# Designing a minibinder against the KH-like domain of Der

Our starting design is a 91-residue minibinder that rests its first and fourth helices against the KH-like domain of the GTPase Der from Helicobacter hepaticus. Nothing here is measured in an experiment: the structures and the effects on binding are all computational predictions.

The target sequence: YRIPTSALNDVIAQAVAHHHIPSDHGKIVKIYYATQYATHPPQIALVSNRPESLHFSYKRYIINMLREQFDFEGVPILLSVKGKN

The starting binder: SEAAIRALARLAKEITIAVAKDEGLPESFVRRLERIDWAKVGRTVRRENGVEDEDDVAEVFAKYHASILERIQNGEDPDAIAADLEALANQ

Co-folded model of the target and the binder:
Amino acid sequence: YRIPTSALNDVIAQAVAHHHIPSDHGKIVKIYYATQYATHPPQIALVSNRPESLHFSYKRYIINMLREQFDFEGVPILLSVKGKN
Amino acid sequence: SEAAIRALARLAKEITIAVAKDEGLPESFVRRLERIDWAKVGRTVRRENGVEDEDDVAEVFAKYHASILERIQNGEDPDAIAADLEALANQ
Repeated sequence: YRIPTSALNDVIAQAVAHHHIPSDHGKIVKIYYATQYATHPPQIALVSNRPESLHFSYKRYIINMLREQFDFEGVPILLSVKGKN
Repeated sequence: SEAAIRALARLAKEITIAVAKDEGLPESFVRRLERIDWAKVGRTVRRENGVEDEDDVAEVFAKYHASILERIQNGEDPDAIAADLEALANQ
């Protein structure tokens, strides 16, 4: 199962708009884009300006939003945060 | 914004190669992706869009890279994709 990159990014944008990414020590944390780069199992990269600042609770929120919009039933989703660091 | 370009270029290269392998594309295509100077691609994209702010550069480059990934995933000719990237790296 593969999510189109455009559909994935629409869901990420909606998720961030609904619940803003917490700042890290006054520094803005952004997700520039997301892509699914593997299918067995699904592996999704979030590309961020501050990957170490995207905390577990926010990653869990993103996974929950993805499961609401896309059918990953029965398979783990591997979410990796990657960045310019 | 040079540091941002280099960091994003490293990520774009890594991710594009992973996607190409997941799609089962030829090793010749993967080797072309490995040889492309992704930082020069990023500089050309920055210059053509007239942006200098680090976040604007990152956004423009991310949109371009997402389009490359979508072309690969849609089964477009890998030689055409590599040629486009190589052309941007030579500007």

On binder helix 1, A7 and L11 lie against target residues K82 to K84, V19 meets target Y37, and D22 and E23 form salt bridges with target R2. On helix 4, E54 and D55 pair with target K84 and K30, respectively. Binder A58, A62, H65 and L69 follow the target strand carrying Y32, Y33 and T35, and binder Q73 hydrogen-bonds to target T5. Each trial makes a substitution in the best binder so far, which we call the incumbent.

1. How does E14->A stack up against the incumbent on predicted binding? Roughly level. Neither glutamate nor alanine keeps a steady contact with the target from this helix 1 position, so there seems to be little to lose by shortening it. The starting design stays.

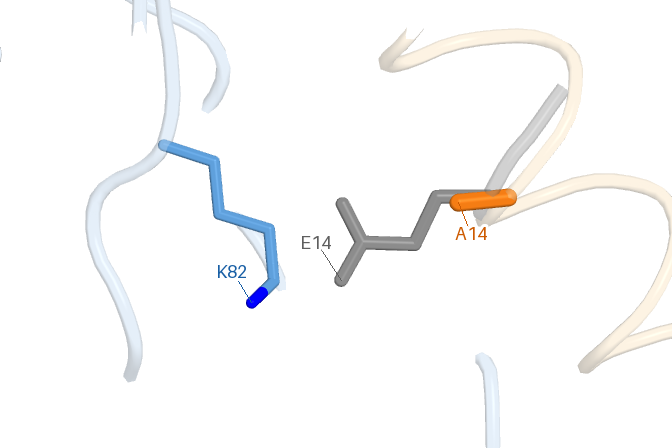
E14->A near target K82, with the old side chain in gray, the new one in orange and the target in blue. In every panel, a dashed line is a polar contact in that particular model; the discussion ignores those that don't recur across predictions.

2. Can E70->K be expected to out-bind the incumbent? No, it falls short. The glutamate on helix 4 only grazes target T5 and S6, and the lysine variant cannot be placed reliably on the target. Positive charge may be unwelcome here, but we have no contacts to confirm that. We keep E70.

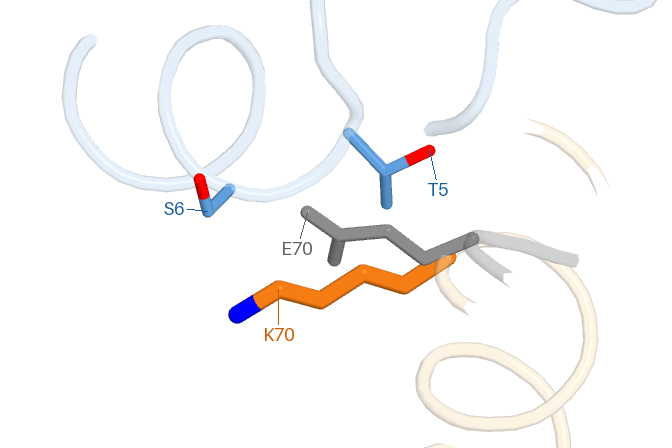
E70->K beside target T5 and S6.

3. Is A62->Y harmful or helpful to the modelled complex? Neither; it is roughly neutral. Alanine on helix 4 already touches target Y33, and tyrosine reaches Y32 as well. Elsewhere, binder A18 meets target Y37 and binder E70 hydrogen-bonds to the backbone of target S6. The added contact brings no clear advantage, so A62 remains.

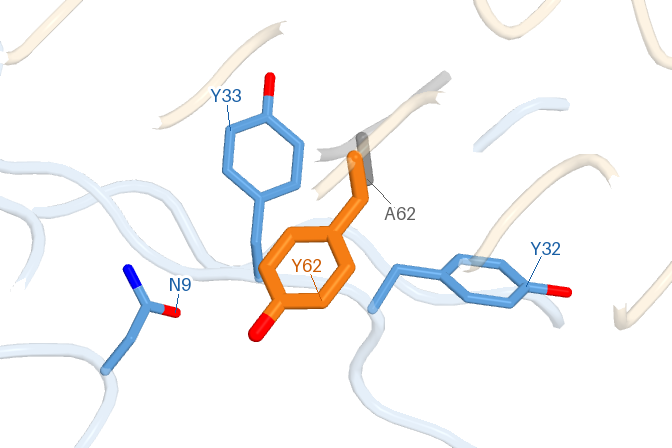
A62->Y with target N9, Y32 and Y33.

4. Where does V19->A stand against the incumbent in computed binding? About even. Valine on helix 1 leans on the ring of target Y37, which alanine hardly reaches. That particular hydrophobic contact apparently contributes little, and the incumbent is unchanged.

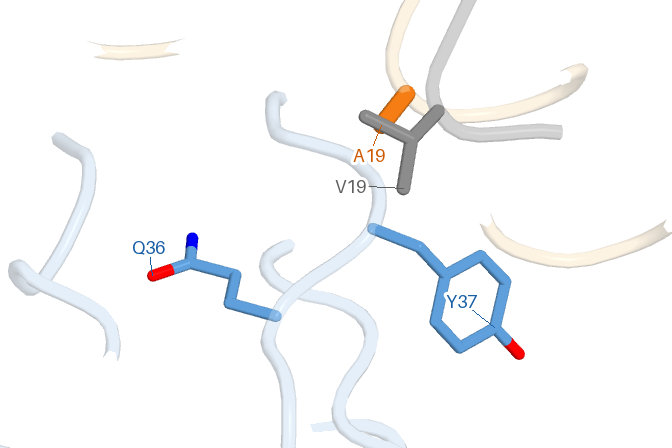
V19->A next to target Q36 and Y37.

5. Can A58->F beat the incumbent on predicted binding? No, it ties. Alanine on helix 4 sits against target Y32; phenylalanine keeps that contact and extends to target K84. There appears to be room for a ring but no reward for it, so we keep alanine.

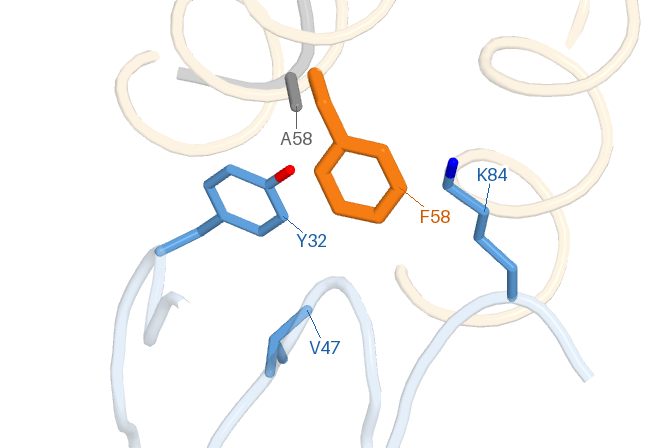
A58->F among target Y32, V47 and K84.

6. Does H65->F hurt or help the predicted complex? It does neither to any clear degree. Histidine on helix 4 rests against target Y33 and hydrogen-bonds to it, whereas phenylalanine finds no lasting partner. Binder A18 meanwhile gains contact with target Y37. Either the histidine's interactions are worth little or their loss is offset. H65 stays.

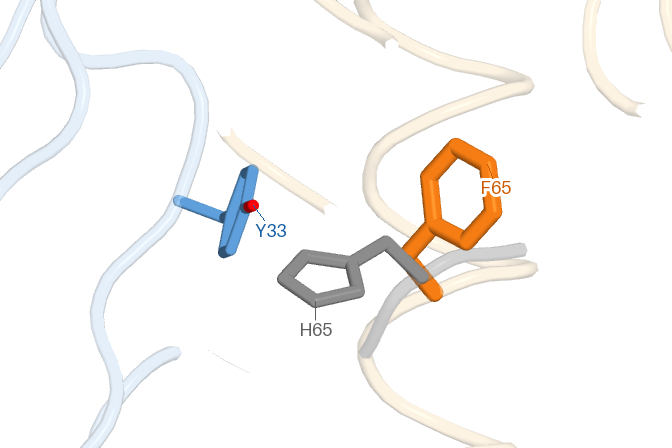
H65->F alongside target Y33.

7. How does I15->L compare with the incumbent on modelled binding? It comes out ahead. Isoleucine on helix 1 merely brushes target Y33, T35, A45, V47 and K82, while leucine settles against Y37, A45 and K82. Leucine is the same size but branches farther from the backbone, which probably suits this patch of sheet. Other contacts shift too: binder A18 meets target Y37, binder A62 meets target Y32, and binder D55 trades its bonds to target K30 and Y32 for a salt bridge with K84. We carry L15 forward.

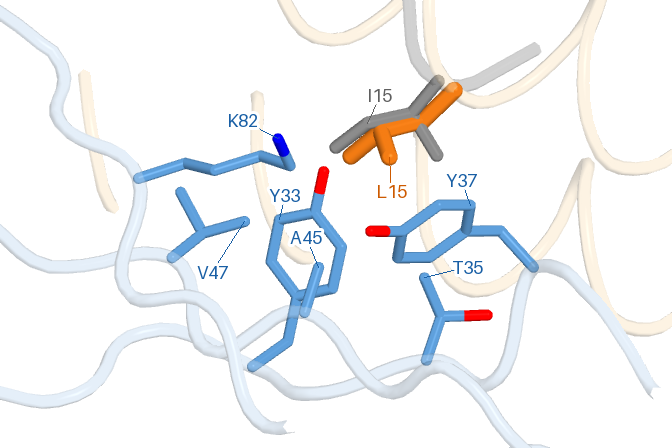
I15->L facing target Y33, T35, Y37, A45, V47 and K82.

8. Can E23->Q out-bind the new incumbent in the predictions? Yes, it can. Glutamate on helix 1 forms a salt bridge with target R2, which glutamine scarcely touches. Binder L15 gains contact with target T35, while binder E70 comes away from target T5 and S6. Perhaps a second acid beside binder D22 costs more than it returns, though the contacts do not settle the matter. Q23 joins the incumbent.

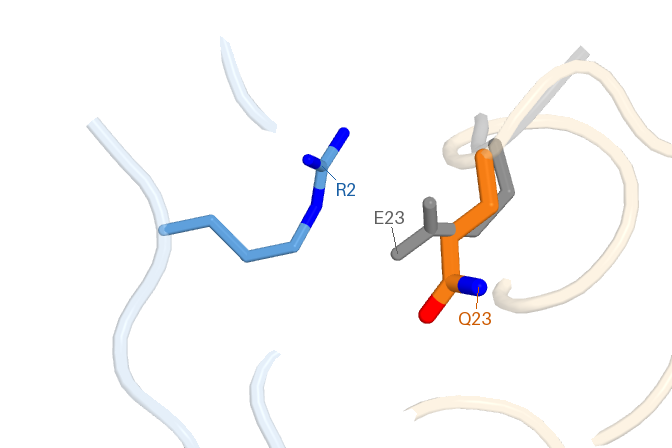
E23->Q near target R2.

9. Is Q73->V harmful or helpful to the computed complex? Harmful. Glutamine on helix 4 hydrogen-bonds to both the backbone and the side chain of target T5. Valine's side chain can do neither and only skims target R2 and T5. Those lost bonds are the likely cost, even though binder Q23 gains a hydrogen bond to target R2. The valine is set aside.

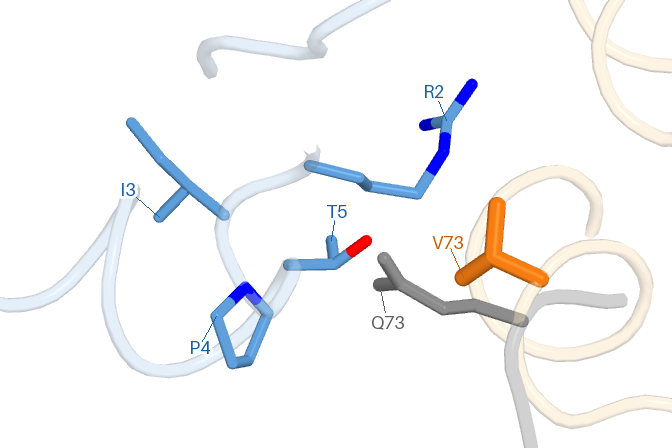
Q73->V with target R2, I3, P4 and T5.

10. How does the reversal L15->I stack up against the incumbent on predicted binding? Behind it. Leucine's close contacts with target T35, Y37, A45 and K82 give way to glancing ones with Y33, T35, A45 and V47. The preference for leucine therefore holds with either glutamate or glutamine at binder position 23, and L15 stays.

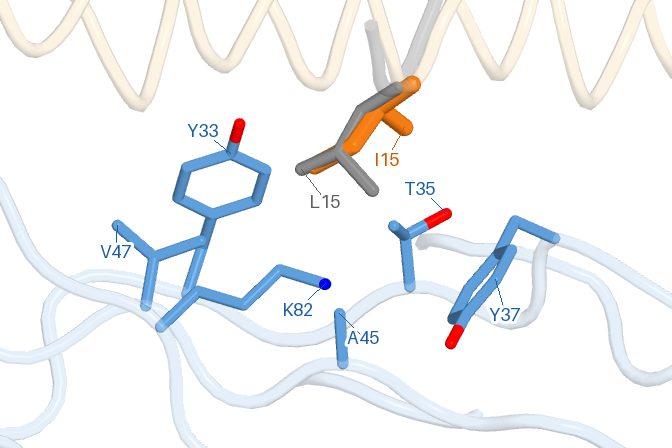
L15->I opposite target Y33, T35, Y37, A45, V47 and K82.

11. Can H65->R be expected to bind more tightly than the incumbent? No, it falls far short. Histidine lies against target Y33 and hydrogen-bonds to it; with arginine, no trustworthy arrangement of the complex emerges. Since phenylalanine gives up those contacts without penalty, we might suspect arginine's length or charge, but there is no dependable structure to check. We retain histidine.

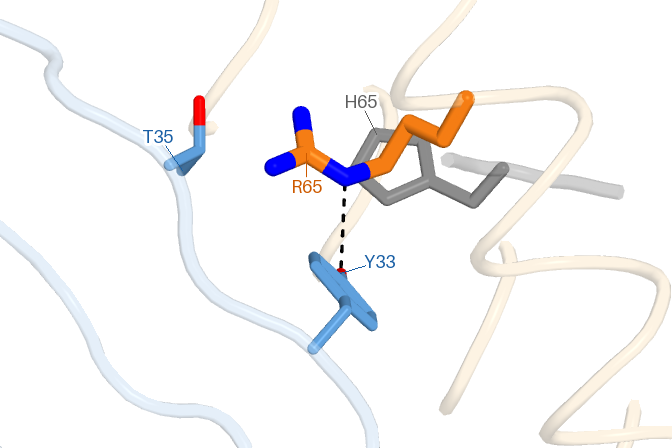
H65->R beside target Y33 and T35.

12. Does L15->V help or harm the modelled complex? It harms it greatly. Valine only grazes target T35 and Y37, and loses leucine's contacts with A45 and K82. Binder D22 also loses its hydrogen bond to the backbone of target T39, though binder Q73 gains contact with target R2. Branched like isoleucine and shorter still, valine probably leaves the site underfilled. Leucine remains.

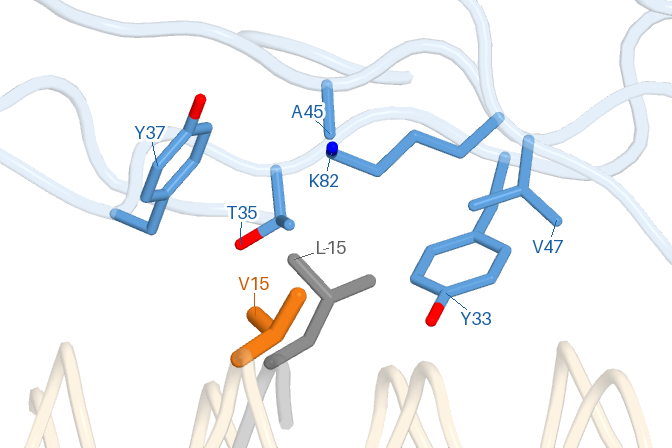
L15->V with target Y33, T35, Y37, A45, V47 and K82.

13. How does D22->N fare against the incumbent on computed binding? Roughly level. Aspartate on helix 1 makes a salt bridge with target R2, touches Y37 and A38, and hydrogen-bonds to T39. Asparagine keeps most of this, holding R2 through hydrogen bonds instead. Shape and polarity seem to matter more here than charge. D22 is kept.

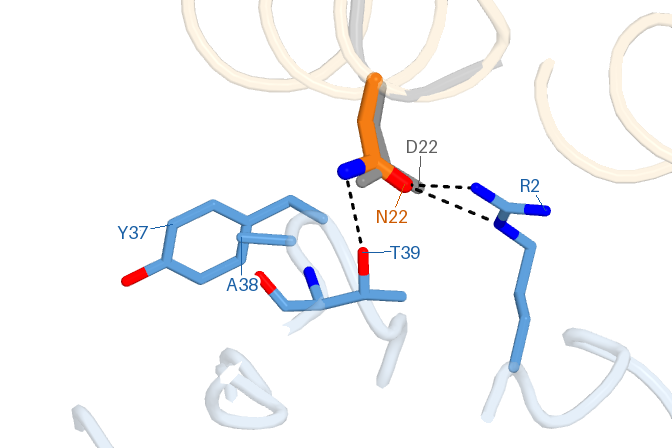
D22->N among target R2, Y37, A38 and T39.

14. Can A58->L overtake the incumbent in predicted binding? No, it ties. Like phenylalanine, leucine adds target K84 to alanine's contact with Y32. However, binder D55 loses its salt bridge with that lysine, and binder L15 slips off target T35. The gains and losses may cancel, and A58 stays.

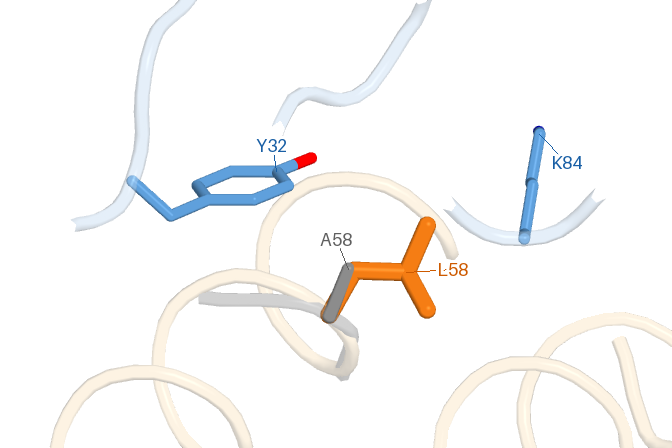
A58->L near target Y32 and K84.

15. Is Q73->D harmful or helpful to the predicted complex? Helpful, by a large margin. Aspartate preserves glutamine's hydrogen bonds to target T5 and also nestles against P4. Binder L69 gains contact with target T5 and Y33, and binder Q23 with target R2. Target T5 lies at the start of a helix, where exposed backbone NH groups often welcome a negative charge. That, together with the closer approach a shorter side chain allows, could explain the gain. We adopt D73.

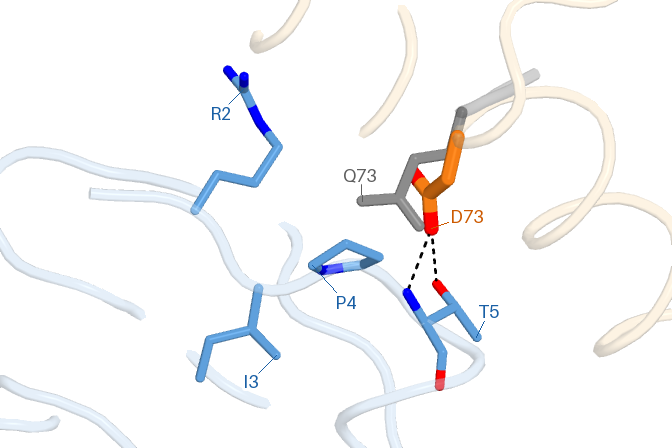
Q73->D alongside target R2, I3, P4 and T5.

16. How does L15->F stack up against the incumbent on modelled binding? Far behind it. Phenylalanine touches the same target residues as leucine: T35, Y37, A45 and K82. Nearby, though, binder L11 leaves target V47, and binder D22 loses its contact with target Y37 and its backbone hydrogen bond to R2. Binder D55 does gain a hydrogen bond to target Y32, but the losses suggest that the bulky ring unseats helix 1. We keep leucine.

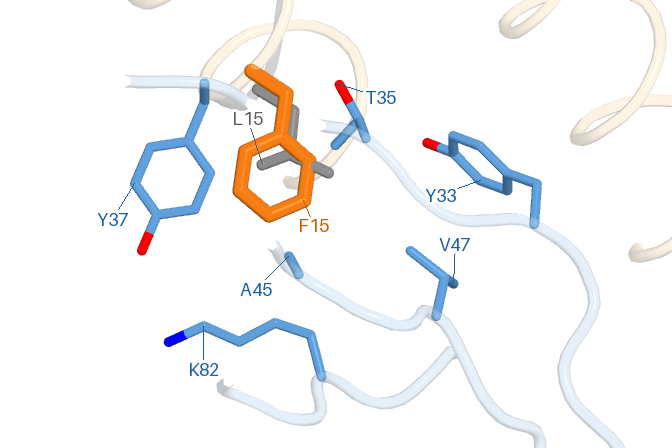
L15->F facing target Y33, T35, Y37, A45, V47 and K82.

The best design overall carries I15->L/E23->Q/Q73->D. It is predicted to bind far better than the start, and its interface is modelled with confidence.

Its sequence: SEAAIRALARLAKELTIAVAKDQGLPESFVRRLERIDWAKVGRTVRRENGVEDEDDVAEVFAKYHASILERIDNGEDPDAIAADLEALANQ

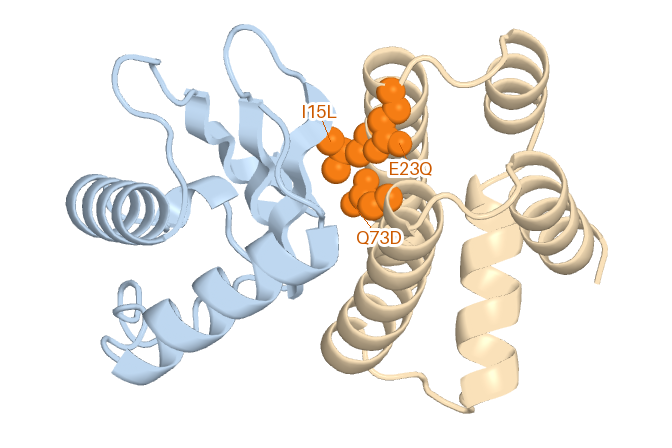
The final complex, with the target in pale blue, the binder in pale orange and the side chains of I15->L/E23->Q/Q73->D as orange spheres.

So what does this target want from a binder? The predictions favor leucine at binder position 15, fitted against target T35, Y37, A45 and K82. They disfavor isoleucine there, and strongly disfavor the smaller valine and the larger phenylalanine. At binder position 73 they favor a hydrogen-bonding partner for target T5, with aspartate well ahead of glutamine and valine behind it. Near target R2, they prefer neutral glutamine to glutamate at binder position 23, and accept either aspartate or asparagine at 22.

The predictions are largely indifferent to extra bulk at binder positions 58 and 62, to alanine at 14 and 19, and to phenylalanine at 65. They do argue against arginine at 65 and lysine at 70, the two positive charges tried on helix 4.